# Mutational analysis of a minibinder against a DUF2712 protein

The target was a DUF2712 domain-containing protein from Eubacteriales. The site comprised strands and adjoining loops bearing aromatic, polar and charged side chains.

Target sequence: MRNIKKMIVVGFTLGMLTASTTVFANTREFIFHMDQSYLHGTNNYNTGYVASKNDNEQAAYITVSKFERSNNAIVSMWVSPAGRASTELTDPWSWQSTQPRKRLQYAVQRKKGDTHQLSAEQFRSGTAVLSGKWTP

Starting minibinder, 84 residues: SEEQKRIIGAIFQFLHFFKHNHGGGDPDELVPPKFKAALVARAKKVLRQRGVTNPEFTAIVADSSKYTRRELLERLNALADKLD

Predicted structure:
């Protein structure tokens, strides 16, 4: 219950608005603030990284439309089951700038209704703030 | 250049693979030769996925068992810095 309340509270502000729109589109806008820590071990400024799959297509899609970095920061992203950031349902892909919509094929079969998260890892000594949209 | 950015992306996609699959051992031990085929295959995959080639990256991975885990990471980071 406490973890459920915590997850609901973290996603509540975005989840309430996103649930109204993502039930039909299931694409979420995300923001990651990446320092030398991983996503699941960083601050509370990260938003939009949990979403439920709304189809049976065996791919997720990520578009990074804004990428600000200090130094030579490079961010790897992949899709995980919600709450299991280290589990790689897709191979990772790396960003050091904006990129067109990227298709990430699921290596393990996924179904409509599965709850996923976008996971991220930063590899260099700098920082990055990146945002865009993704479809689980 | 955009080609150089794609090569750097391939290097760090490879480093993600290495850290999470083969990099958890002692950083001062040589990369076990038994990992070479998997590492070479992954290097080819990440370059193919990005439509690029880089002979230096390919050579470093082909010689991976000559390096400790730490040295492999350092060499690939140094290559990325040279391209960046």
């Amino acid at each position: 219950m406490r973890n459920i309340k915590k997850m609901i509270v973290v996603g509540f502000t975005l989840g309430m608005l996103t649930a109204s729109t993502t039930v039909f589109a299931n694409t979420r806008e995300f923001i990651f603030h990446m320092d030398q820590s991983y996503l699941h071990g960083t601050n509370n400024y990260n938003t939009g990284y949990v979403a439920s799959k709304n189809d049976n297509e065996q791919a997720a899609y990520i578009t990074v439309s804004k990428f600000e970095r200090s130094n030579n920061a490079i961010v790897s992203m992949w899709v995980s089951p919600a709450g299991r950031a280290s589990t790689e349902l897709t191979d990772p892909w790396s960003w050091q700038s904006t990129q067109p919509r990227k298709r990430l094929q699921y290596a393990v079969q996924r179904k409509k209704g599965d709850t996923h998260q976008l996971s991220a890892e930063q590899f260099r000594s700098g920082t990055a703030v990146l945002s865009g949209k993704w479809t689980p | 250049s955009e080609e150089q950015k794609r090569i750097i992306g391939a290097i760090f996609q490879f480093l993600h693979f290495f850290k999470h699959n083969h990099g958890g051992g002692d950083p001062d031990e040589l990369v076990p030769p038994k990992f070479k085929a998997a590492l070479v295959a992954r290097a080819k995959k990440v370059l193919r996925q990005r439509g690029v080639t880089n002979p230096e990256f390919t050579a470093i991975v082909a010689d991976s068992s000559k390096y400790t885990r730490r040295e492999l990471l350092e060499r690939l980071n140094a290559l990325a810095d040279k391209l960046d």

Binder helix 1 lay across target Ile74, Trp78, Pro92, Trp93 and Phe123, while helix 2 met target Asp91 and Trp93, and helix 4 reached target Asn72 and Arg124. All structures and effects on binding were computed, not measured. Each round mutated the best design so far, called the working design.

Round 1. D81H replaced a helix 4 aspartate that hydrogen-bonded to target Asn72 and formed a salt bridge with Arg124. The predicted grip on the target loosened, and the mutation was dropped. The variant could not be placed reliably, but losing the negative charge opposite the arginine was a plausible cause.

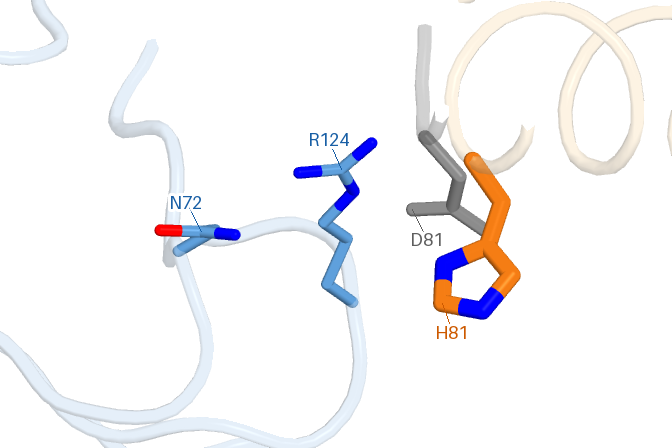
D81H beside target Asn72 and Arg124, with the old side chain gray, the new one orange and target residues blue. The close-ups each come from a single predicted structure, whose polar contacts are dashed; some don't hold up in repeat predictions, and the text doesn't count them.

Round 2. H16Q+K19R altered helix 1. His16 had contacted target Trp78, Pro92 and Phe123 and hydrogen-bonded to Glu88 and Glu121, while Lys19 had engaged target Tyr38, Glu121 and Phe123. According to the model, the pair likely diminished binding greatly, and it was rejected. No dependable structure emerged, although either mutation could have disturbed the polar contacts around target Glu121.

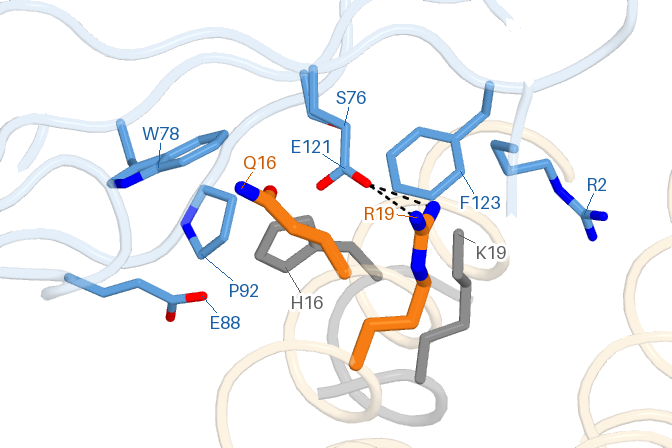
H16Q+K19R near target Trp78, Glu88, Pro92, Glu121 and Phe123.

Round 3. R6K exchanged a helix 1 arginine that had no persistent target contact. It seemed not to matter for predicted binding, so Arg6 stayed. Lysine also found no lasting partner, consistent with a charge-preserving change outside the contact surface.

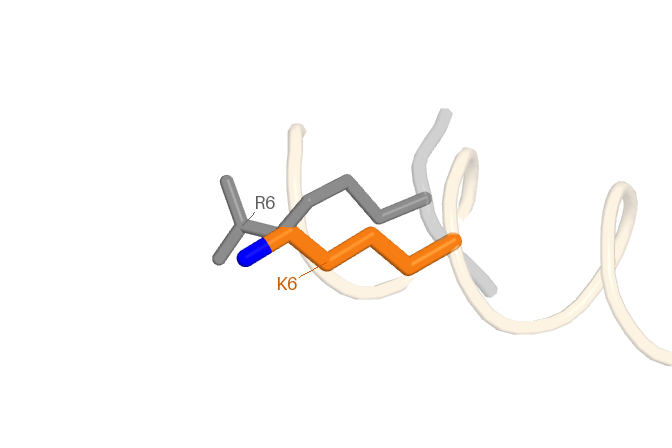
R6K, with no target residue near enough to be drawn.

Round 4. K5L replaced a helix 1 lysine that rested against target Gln96 and hydrogen-bonded to it through the binder backbone. The variant was predicted to bind less tightly than the working design and was discarded. Its placement was uncertain, and because leucine could make the same backbone bond, the contacts offered no clear explanation.

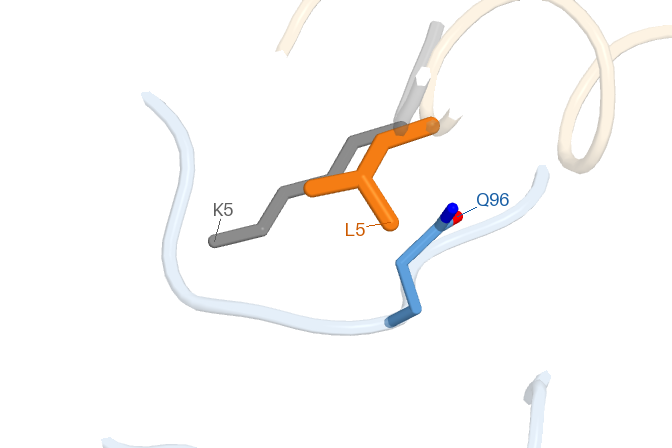
K5L beside target Gln96.

Round 5. H20N changed a helix 1 histidine that hydrogen-bonded to target Glu121. The modelled grip weakened, and His20 was retained. No trustworthy pose was obtained, though the shorter asparagine may have failed to reach the carboxylate.

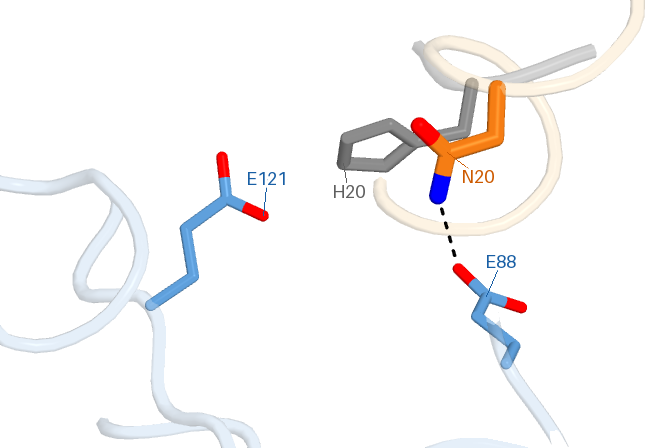
H20N near target Glu88 and Glu121.

Round 6. I8V+F12N altered helix 1, where Ile8 had touched target Gln96 and Phe12 had lain against target Ile74, Phe123 and Arg124. The model indicated that the pair likely enhanced binding, and both mutations entered the working design. Val8 still met Gln96. Asn12 contacted Ile74 and Phe123 and hydrogen-bonded to target Ser76 and Ser94. Binder Leu15 gained contact with Phe123 as His16 lost it. Smaller side chains may have let the helix settle more comfortably, but neither mutation was tested alone.

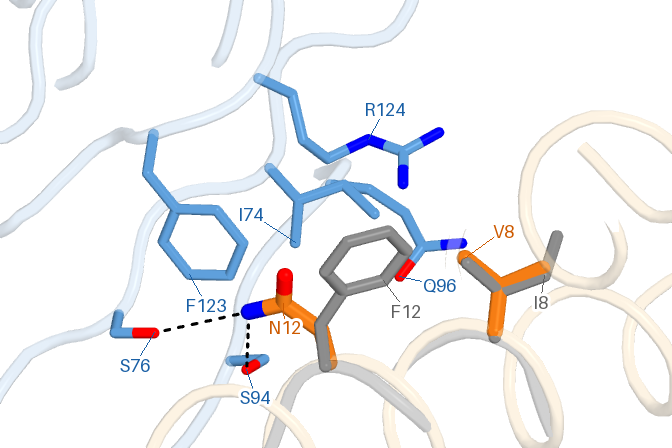
I8V+F12N among target Ile74, Ser76, Ser94, Gln96, Phe123 and Arg124.

Round 7. H20K replaced the histidine that leaned on and hydrogen-bonded to target Glu121. It appeared to hurt predicted binding severely and was not kept. Lys20 instead formed a salt bridge with target Glu88 and bonded to the backbone of target Ser86. Together with round 5, this suggested that histidine's fit to Glu121 mattered more than polarity or positive charge alone.

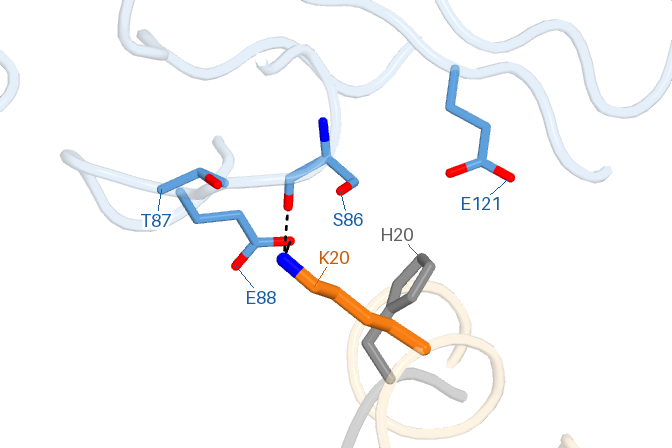
H20K with target Ser86, Thr87, Glu88 and Glu121.

Round 8. R50N shortened a helix 2 residue that lay on target Trp93 and hydrogen-bonded to the backbone of target Ser94. The variant was computed to bind more tightly and became the working design. Asn50 kept only the Trp93 contact. Binder Arg6 now reached that ring, while Gln49 left it to hydrogen-bond with target Asp91. The benefit may have come from this rearrangement of neighbours around a smaller side chain.

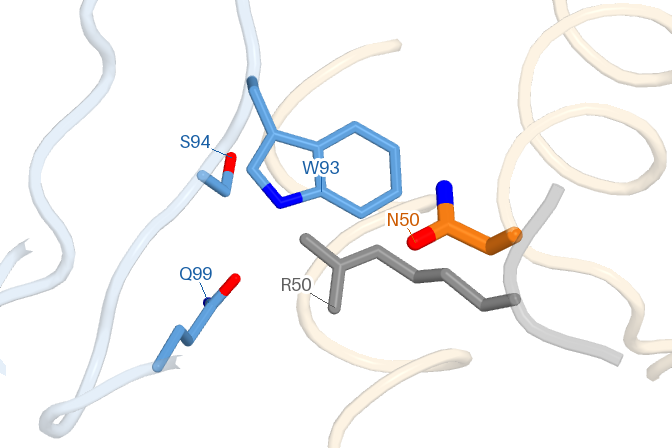
R50N near target Trp93, Ser94 and Gln99.

Round 9. V8F put an aromatic ring where valine only grazed target Ile74 and Gln96. The predicted grip loosened sharply, so Val8 remained. The complex could not be modelled with confidence. Since isoleucine and valine had both been accommodated, phenylalanine was probably too bulky.

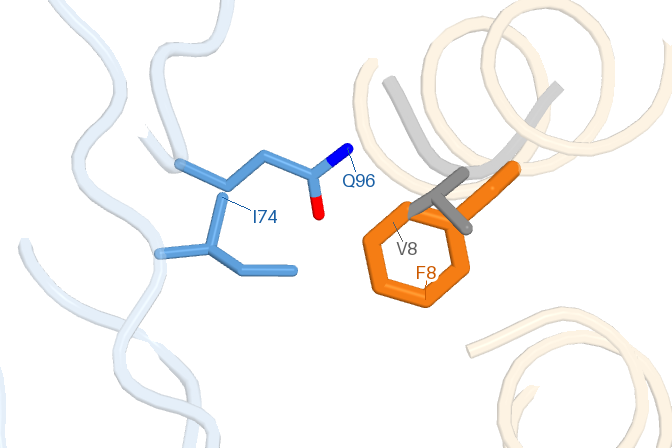
V8F beside target Ile74 and Gln96.

Round 10. K5R+K45I changed Lys5, whose backbone bonded to target Gln96, and helix 2 Lys45, which formed a salt bridge with target Asp91. By the model's account, the pair likely reduced binding, and it was set aside. Arg5 rested on Gln96, Ile45 made no stable contact, and binder Arg6 left target Trp93. The lost salt bridge was a reasonable suspect, although its effect was not isolated.

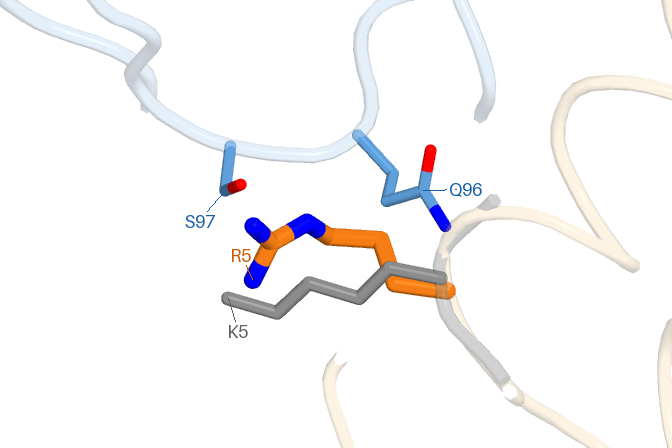
K5R near target Gln96 and Ser97.

Round 11. H16I+D81W placed hydrophobic residues where His16 had hydrogen-bonded to target Glu88 and Glu121, and Asp81 had engaged target Asn72 and Arg124. The combination seemed very damaging to computed binding and was rejected. Ile16 contacted target Ser76, Trp78, Pro92 and Phe123, and Trp81 lay against Arg124. The original polar bonds vanished, as did those from binder Asn12 to the target serines. Added nonpolar contact apparently could not compensate.

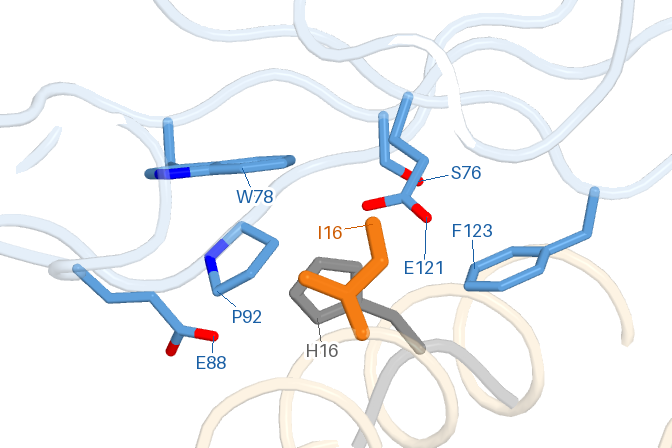
H16I among target Ser76, Trp78, Glu88, Pro92, Glu121 and Phe123.

Round 12. R6Y+D84G replaced Arg6, which touched target Trp93, and the terminal Asp84, which formed a salt bridge with target Arg69. The variant was predicted to bind far less tightly, leaving the working design unchanged. Neither new residue held a target contact, although binder Val8 met target Gln96. Either loss, or both, could have been responsible.

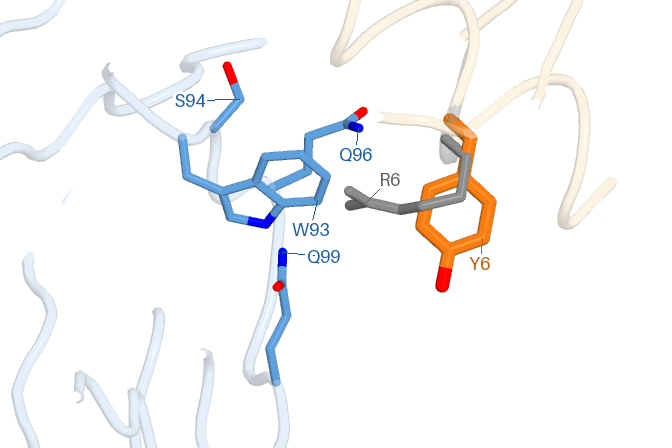
R6Y near target Trp93, Ser94, Gln96 and Gln99.

Round 13. K19Q+A80Y changed Lys19, then resting on target Phe123, and helix 4 Ala80, which brushed target Arg124. The modelled grip slackened greatly, and the pair was dropped. Gln19 still met Phe123, and Tyr80 contacted target Ile74 and Arg124. However, binder Asp81 lost its bond to target Asn72, and Arg6 left target Trp93. The tyrosine may have displaced helix 4, or removing a positive charge near target Glu121 may have been costly.

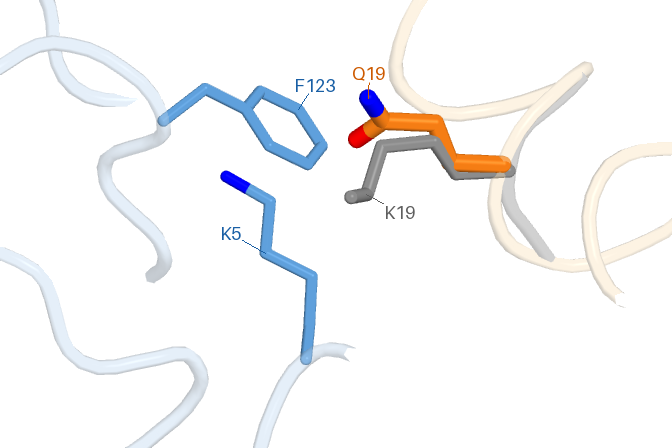
K19Q near the target's Lys5 and Phe123, with the old binder overlaid on the new pose.

Round 14. G9Q added a side chain at a helix 1 glycine in marginal contact with target Ser94 and Gln96. The model pointed to a likely large loss of binding, and Gly9 stayed. No reliable pose resulted, possibly because the helix passed too close to the target to admit glutamine.

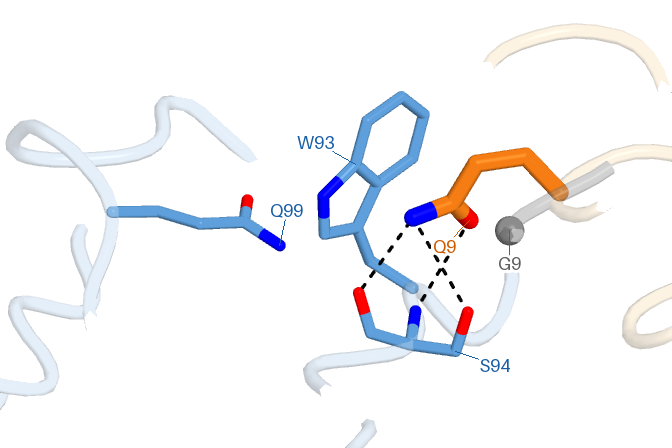
G9Q near target Trp93, Ser94 and Gln99.

Round 15. G9D put a shorter, acidic side chain at the same glycine beside target Ser94 and Gln96. It appeared to harm predicted binding greatly and was discarded. Placement was again uncertain. Similar results with neutral and charged residues suggested a shortage of space.

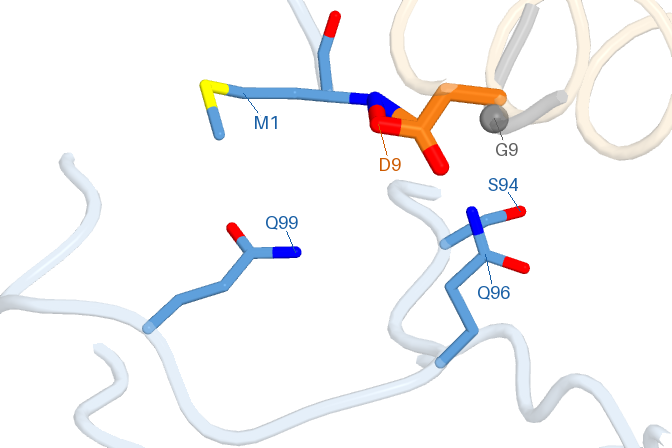
G9D near target Ser94, Gln96 and Gln99.

Round 16. N12M replaced the asparagine that touched target Ile74 and hydrogen-bonded to Ser76 and Ser94. The variant was predicted to bind more tightly than the working design and was adopted. Met12 gave up those bonds and lay against target Ile74 and Arg124, while binder Lys5 and Gln13 gained packing against target Gln96 and Ser94, respectively. The serine bonds were thus dispensable, and flexible methionine may have covered this partly nonpolar patch without the rigid bulk of phenylalanine.

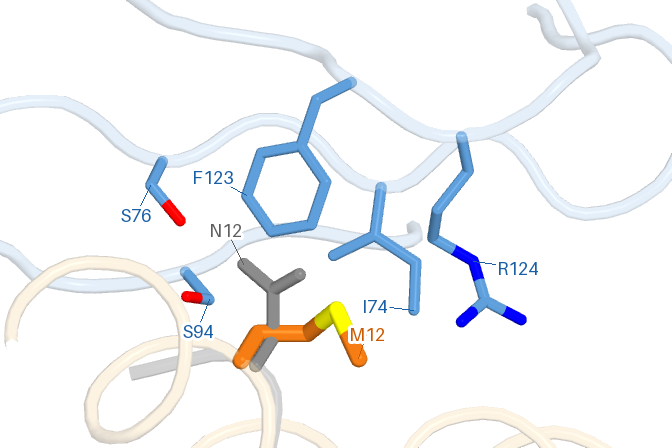
N12M among target Ile74, Ser76, Ser94, Phe123 and Arg124.

The best design overall carried I8V+F12M+R50N relative to the start. Its predicted binding was far better, and its interface was modelled with confidence.

Final sequence: SEEQKRIVGAIMQFLHFFKHNHGGGDPDELVPPKFKAALVARAKKVLRQNGVTNPEFTAIVADSSKYTRRELLERLNALADKLD

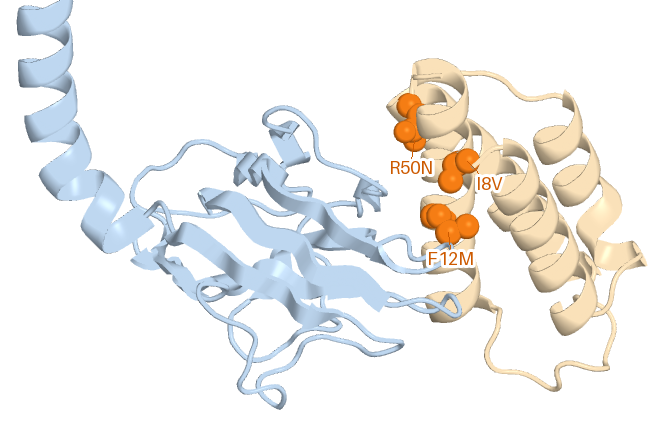
The final complex, with the target pale blue, the binder pale orange and the side chains changed by I8V+F12M+R50N as orange spheres.

The predictions favored a closely fitting helix 1, with glycine at binder position 9, a modest aliphatic residue at 8 and flexible, nonpolar methionine at 12. Along that helix, Lys5 met target Gln96, Arg6 and Gln13 met Trp93, and Leu15 met Phe123. His16, Lys19 and His20 suited the acidic patch of target Glu88 and Glu121. On helix 2, compact Asn50 was preferred beside target Trp93, with Lys45 and Gln49 facing Asp91. Acidic residues at binder positions 81 and 84 complemented target Arg124 and Arg69. Support for positions 16, 19, 45 and 84 came only from paired mutations. The predictions argued against added bulk at 8 or 9, leucine at 5, replacing His20, and trading polar partners of the target's charged residues for hydrophobic contact.